Designing a minibinder against a Stenotrophomonas DUF3450 protein

Our target is a DUF3450 domain-containing protein from Stenotrophomonas, possibly just one domain of it.

Here is the target's sequence: MRALFPALLVGVSLMGCARQHESEAMDIASSAHEAAAKANRALDDGVASGTTMGNEIEELQNRLDAVEQENRQLRADVDELEHEVRSLKIQSY

And here is the minibinder we start from: MSAEEILEELEEAAEEFKELPENASIEELLAINRKLIRLAKELVKRGDPAAIDEIAEYIEIIYEGSEAIAELLARERRR

Predicted structure:
Amino acid sequence: MRALFPALLVGVSLMGCARQHESEAMDIASSAHEAAAKANRALDDGVASGTTMGNEIEELQNRLDAVEQENRQLRADVDELEHEVRSLKIQSY
Amino acid sequence: MSAEEILEELEEAAEEFKELPENASIEELLAINRKLIRLAKELVKRGDPAAIDEIAEYIEIIYEGSEAIAELLARERRR
């Protein structure tokens, strides 16, 4: 079993409900987690407060896309590494 | 850096990966994966046959990290 199921939402959490401007969060993950849970419920209800919530949803989606793109690039890098390692092992024969 | 020094740093980074708490962030996983990939690339550049045999284990760890990140992204999108 992997212990890699963190409450990852800390990295995409919104501090404070509909406001994007938060101070530096030295608070514990539980405080950030609670704020994110509240914001996520509002977002899931389909724009509970109009354009402000629509902008927050779009921003979150853009951030998730950027992380996915970086992860794809890392995957491509390791695929290239595996290829090179295999080639070097063949030379060893 | 010598191949032995690179291998020591790879071991340390792999240990950091294994020690990540269950609530580690996507950013923490990305940072460790970047480090592992950079070190593995340096090791391949050295071309030491013995070190190359050891790289496969670290490549597997990098794939595990990448899959964990993809799974966490998928969960975020389902919410």
């Amino acid at each position: 079993m992997r212990a890699l199921f963190p409450a990852l939402l800390v990295g995409v959490s919104l501090m404070g409900c509909a406001r994007q401007h938060e101070s530096e969060a030295m608070d514990i993950a539980s405080s950030a987690h609670e704020a994110a849970a509240k914001a996520n419920r509002a977002l899931d209800d389909g724009v509970a407060s109009g354009t402000t919530m629509g902008n927050e949803i779009e921003e979150l989606q853009n951030r998730l896309d950027a992380v996915e793109q970086e992860n794809r690039q890392l995957r491509a890098d390791v695929d290239e590494l595996e290829h090179e390692v295999r080639s070097l092992k063949i030379q060893s024969y | 850096m010598s191949a032995e020094e690179i291998l020591e740093e790879l071991e340390e980074a792999a240990e950091e990966f294994k020690e990540l708490p269950e609530n580690a962030s996507i950013e923490e996983l990305l940072a460790i994966n970047r480090k592992l990939i950079r070190l593995a690339k340096e090791l391949v550049k050295r071309g030491d046959p013995a070190a190359i045999d050891e790289i496969a284990e670290y490549i597997e760890i990098i794939y595990e990290g990448s899959e964990a990140i993809a799974e966490l992204l998928a969960r975020e999108r389902r919410r």

Nothing here has been measured: every structure and every binding outcome is a prediction.

Our first candidate puts A40I in the binder's second helix and A68V in its third. The starting design has no reliable placement on the target, so we cannot say what either alanine touches. The resulting binder is predicted to be about as tight as the start. Its placement is still uncertain, and we keep the original sequence.

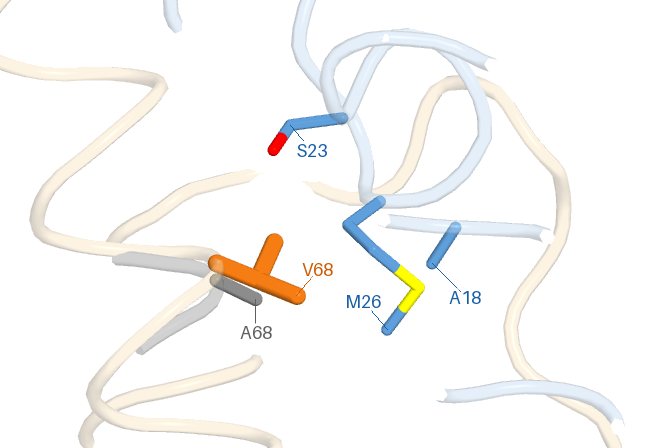
A68V near target A18, S23 and M26, with the old binder overlaid on the new pose, the old side chain gray, the new one orange and target residues blue. In every panel, a dashed line is a polar contact in that particular model; some don't hold up in repeat predictions, and the text doesn't count them.

Next come E64K, I69P, E71T and R77E, all in the third helix, where we have no known contacts. The predicted outcome is a loss. No dependable pose emerges. Proline tends to disrupt helices and could be responsible, but two charge reversals arrive with it.

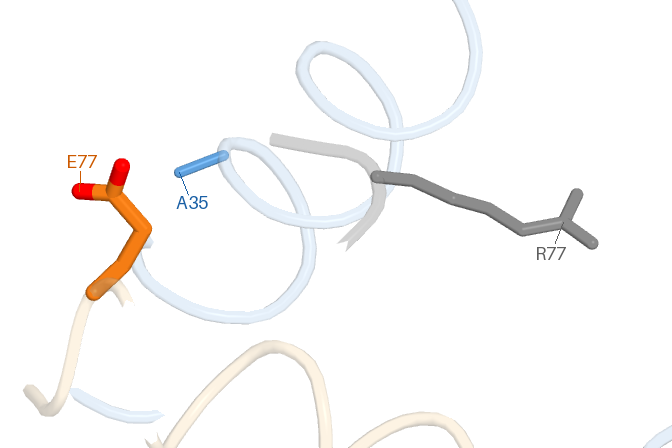
R77E near target A35, with the old binder overlaid.

Now we try F17I in the first helix, L20A in the following loop, E27D in the second helix and L72D in the third. Together these are neutral for predicted binding. The pose remains unresolved, and we stay with the start.

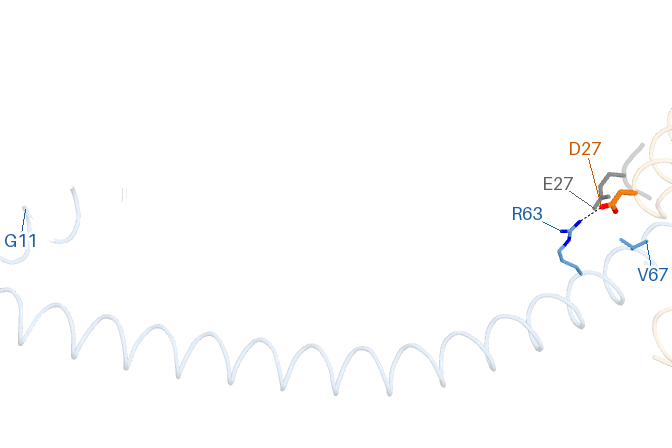
E27D with target G11, R63 and V67.

This candidate combines E22L in the loop, A40G in the second helix, and E67D and I69F in the third. Predicted binding worsens. Glycine and aspartate favor helices less than the residues they replace, which may matter, although there is no trustworthy interface to inspect.

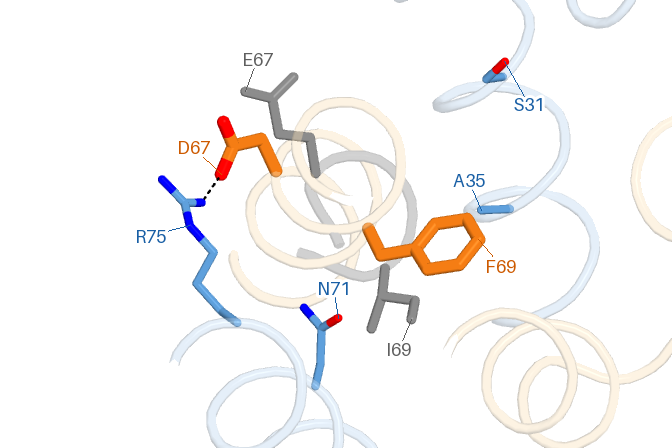
I69F and E67D with target S31, A35, N71 and R75, the old binder overlaid.

Take I37R in the second helix, I59V and I69M in the third, and R79D at the tail. The computed effect on binding is detrimental. Putting a charge in place of a hydrophobic residue at binder position 37 could be costly, but without a settled pose that is a guess.

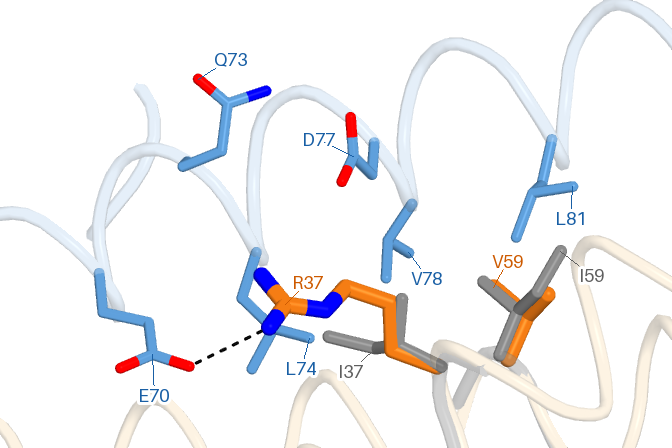
I37R and I59V with target E70, L74, V78 and L81, the old binder overlaid.

Here we are evaluating Y63A and A68H, which remove one ring from the third helix and add another. The resulting binder is predicted to be looser than the best design so far, still our starting sequence. We have no reliable contacts to tell us which substitution matters.

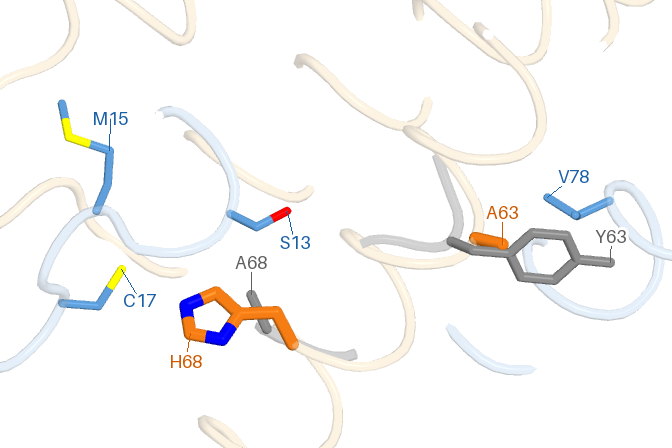
Y63A and A68H with target S13, M15, C17 and V78, the old binder overlaid.

N23Q lengthens an amide in the loop, while R79K keeps the tail's positive charge. The predicted outcome is essentially no change. That seems reasonable for such conservative substitutions, and neither is kept.

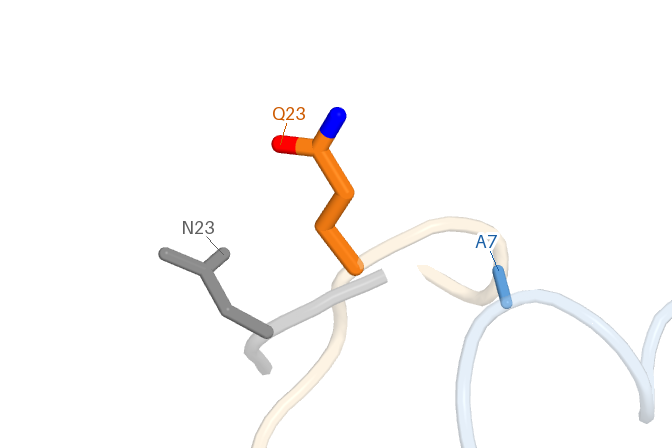
N23Q near target A7, with the old binder overlaid.

Back in the third helix, I52V trims a hydrophobic side chain and R75W swaps a charge for a large ring. The pair is neutral for modelled binding. The binder still finds no definite site, so we move on without them.

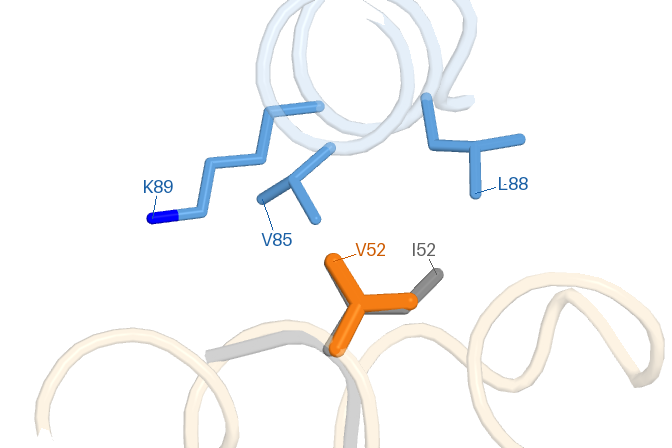
I52V with target V85, L88 and K89, the old binder overlaid.

Now consider L30R in the second helix, with Y63N and E76R in the third. Binding is predicted to worsen. The placement is again unclear, though this is the second setback involving the binder's Y63, so that ring may be useful.

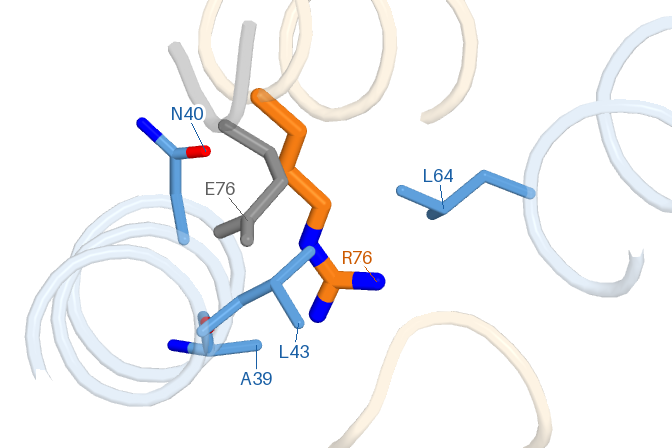
E76R with target A39, N40, L43 and L64, the old binder overlaid.

I55M and R75Q give the third helix a more flexible hydrophobic side chain and one less charge. Their predicted effect is neutral. No convincing interface appears, and both are dropped.

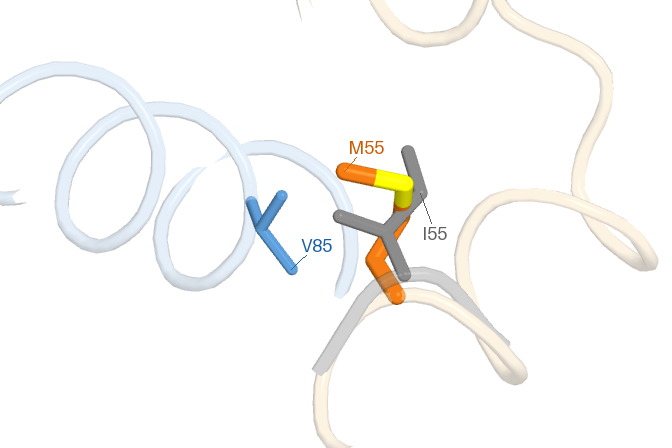
I55M near target V85, with the old binder overlaid.

We turn to I37V and K41H, one turn apart in the second helix, neither position having a known partner. This binder is predicted to be about as tight as the best design so far. We do get contacts, though: binder V37 rests against target L74, and binder H41 against target L81. That suggests a hydrophobic strip along a target helix, but with no gain the starting sequence stays.

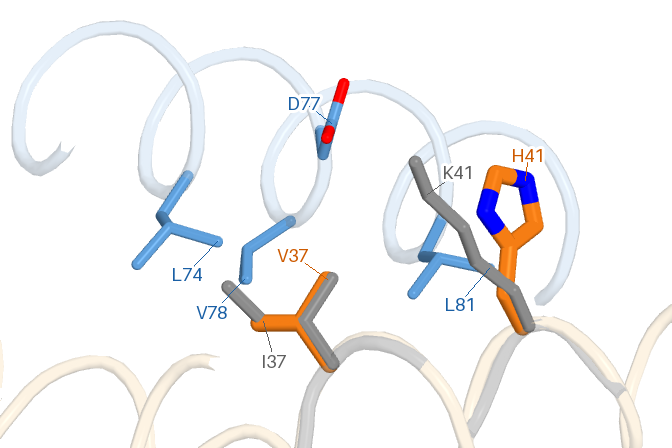
I37V and K41H with target L74, D77, V78 and L81, the old binder overlaid.

The next candidate has S25T in the loop, K41R in the second helix and E76I in the third. For engagement of the target, the computed outcome is no real change. The pose is uncertain, leaving us no contacts to interpret and nothing to keep.

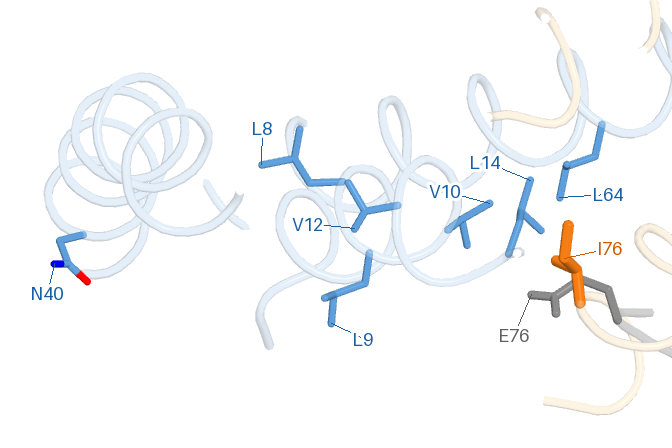
E76I with target L8, V10, N40 and L64.

E22I and R79M replace charged residues in the loop and tail with hydrophobic ones. The change is predicted to be neutral. Extra hydrophobic surface in these places does not settle the binder on the target, and we leave it out.

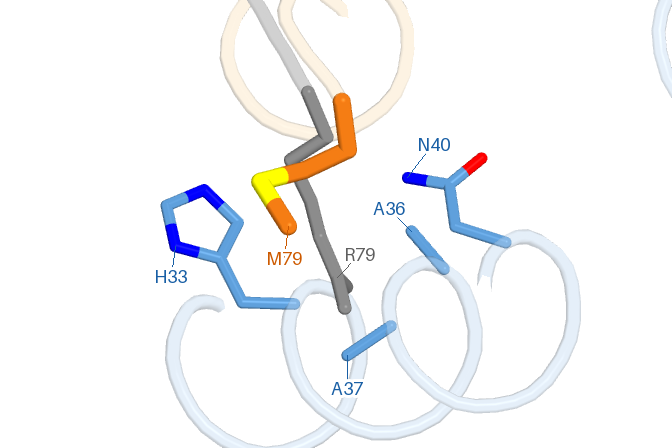
R79M with target H33, A36, A37 and N40, the old binder overlaid.

Now we make E8R in the first helix, and S66L and L73I in the third, again with no established contacts beforehand. Predicted binding improves greatly, and we carry all three forward. There is now a credible pose. Binder L66 lies against target N71, L74 and R75, with a backbone hydrogen bond to N71. Binder I73, two turns along, meets target V67 and E68, while binder R8 makes no consistent contact. Leucine offers a nonpolar surface that serine lacks and favors a helix more, so it plausibly helps anchor this face. We cannot separate its contribution from the other two, however.

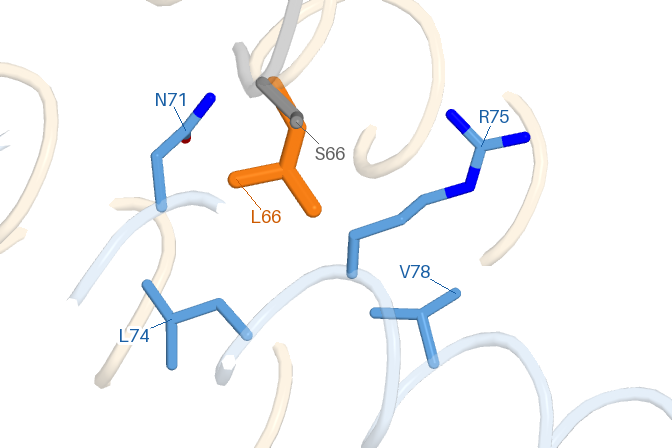
S66L with target N71, L74, R75 and V78, the old binder overlaid.

From that design we try A56E and I69T, both in the third helix. Binder A56 has no lasting contact, and binder I69 touches target N71. The predicted effect is favorable, and this becomes the best design so far. Binder E56 reaches target V85 and K89, forming a salt bridge with the lysine, while binder T69 keeps the contact with N71. The pose shifts, bringing binder L66 onto target V78 and taking binder E27 off target V67. The new charge pair is an attractive explanation, though a small polar threonine may also suit the neighboring asparagine.

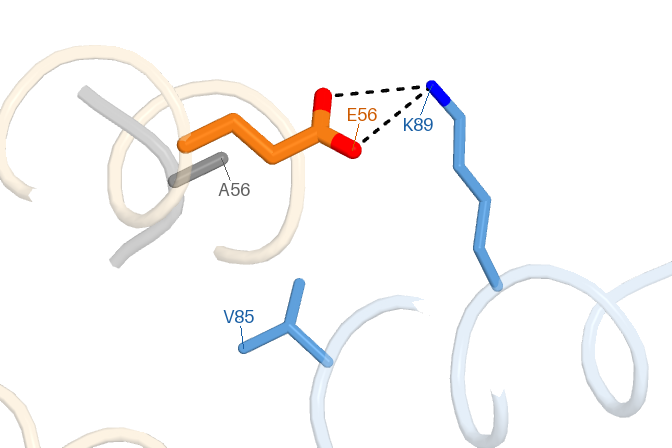
A56E with target V85 and K89.

Next under evaluation are L30S and K41L, in the second helix. Binder L30 sits against target V67, E70 and N71, and binder K41 touches target L81 while forming a salt bridge with target D77. The resulting binder is predicted to be far looser than the best design so far. The pose moves, and the serine only grazes V67. The leucine still touches L81 but cannot pair with D77. We have lost both nonpolar packing and a charge pair, and either or both could account for the drop.

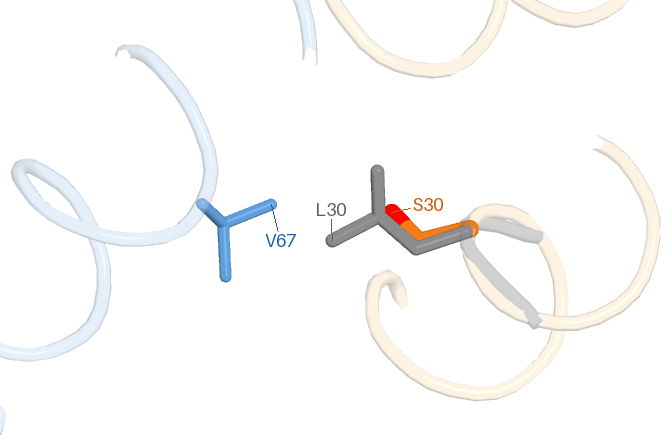
L30S near target V67, with the old binder overlaid.

We return to the design carrying E56 and T69 and make I26P, L30V and V44A in the second helix, plus A74E in the third. Binder I26 touches target V67, binder L30 touches target V67, E70 and N71, and binder V44 touches target L81. Binder A74 has no regular partner. The predicted outcome is an improvement, and all four are kept.

Proline and valine preserve their predecessors' contacts, binder A44 just brushes target L81, V85 and L88, and binder E74 stays clear of the target. As the pose adjusts, binder E27, P49 and I59 pick up target V67, S92 and V78, respectively. Meanwhile binder D53 loses a salt bridge to target K89, and binder E56 and L66 lose target V85 and V78. Perhaps smaller side chains let the helices seat better, though no single substitution can take the credit. Notice that valine at binder position 30 holds the contacts serine gave up, and that this proline sits at the start of a helix, where proline is usually tolerated.

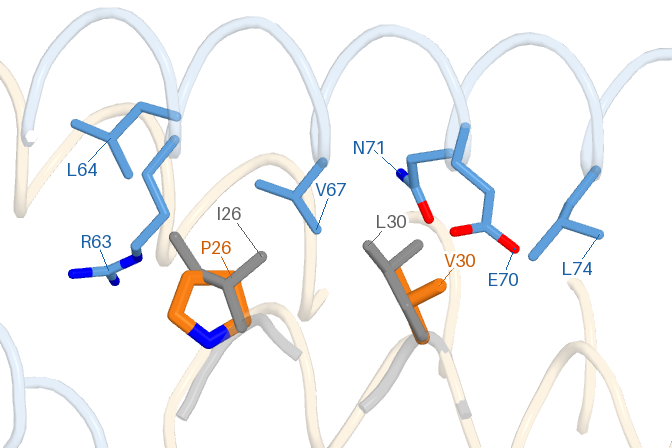
L30V and I26P with target R63, L64, V67, E70, N71 and L74, the old binder overlaid.

Building on that, we try E22V in the loop and G65I in the third helix. Neither old residue is in steady contact with the target. The change is neutral for predicted binding. The new side chains also find no lasting partner, which probably explains the result, although the pose shifts and binder I37 loses target V78. We keep neither.

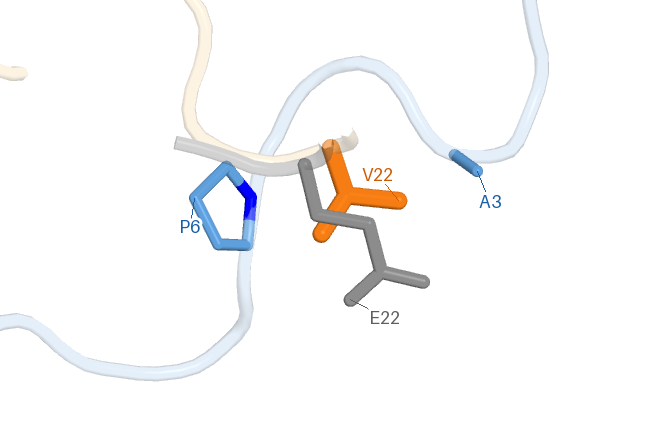
E22V with target A3 and P6, the old binder overlaid.

Now take F17Y in the first helix, with Y63E and E76L in the third. Binder F17 has no stable contact. Binder Y63 lies against target R75 and V78 and hydrogen bonds to target D79, while binder E76 touches target L64 and forms a salt bridge with target R63. Predicted binding worsens. Binder E63 loses the ring's contacts and puts a negative charge near target E82. Binder L76 touches target L43 and L64 but gives up the salt bridge.

There are gains in the shifted pose: binder Y17 reaches target I28 and A32, and new links include a hydrogen bond from binder N33 to target N71 and a salt bridge from binder K41 to target E80. But binder I59 and I62 both leave target V78. Losing the tyrosine is a likely cause of the decline, since alanine and asparagine there also came with setbacks, although it was never changed alone.

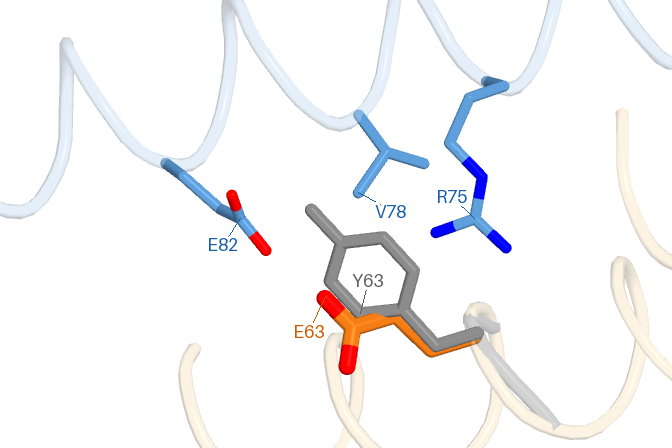
Y63E with target R75, V78 and E82, the old binder overlaid.

The best design overall therefore carries E8R, I26P, L30V, V44A, A56E, S66L, I69T, L73I and A74E. It has a confidently modelled interface and is predicted to bind far better than the start.

Here is its sequence: MSAEEILRELEEAAEEFKELPENASPEELVAINRKLIRLAKELAKRGDPAAIDEIEEYIEIIYEGLEATAELIERERRR

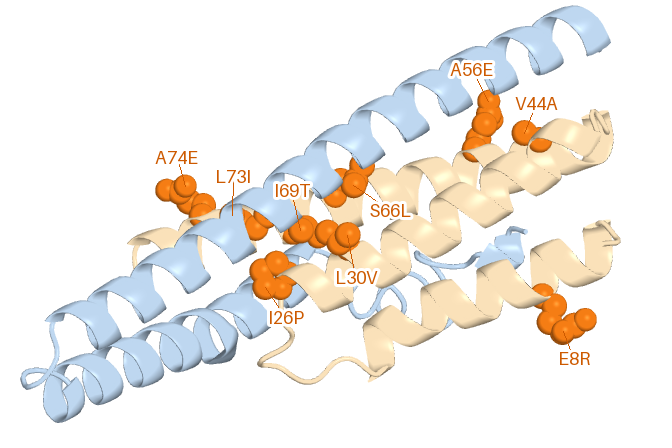
The final complex, with the target pale blue, the binder pale orange and the side chains that differ from the start as orange spheres.

So what does this target want? The predictions favor two binder helices lying along its helical stretch from about R63 to S92, with nonpolar side chains covering its hydrophobic strip. Binder P26, V30 and I73 gather around target V67. Binder I37 and L66 cover target L74, binder I37, I59, I62 and Y63 surround target V78, and binder I55 and I52 continue to target V85 and L88. The favored choices include a compact hydrophobic residue at binder position 30, leucine at 66, threonine at 69 beside target N71, and tyrosine at 63, which both packs and hydrogen bonds to target D79.

Around that strip, the predictions favor complementary charges. Binder E27 and E76 pair with target R63, binder E56 with target K89, binder R34 with target E70, and binder R77 with target D65 and E68. Binder K41 lies beside target D77 and L81.

They disfavor serine or arginine at binder position 30, replacing the tyrosine at 63, especially with an acid near target E82, and trading the charge pairs at 41 or 76 for leucine. Hydrophobic residues added to the loop or tail bring no predicted gain. Since these substitutions all came in groups, we can be surer of the overall pattern than of any one residue's share in it.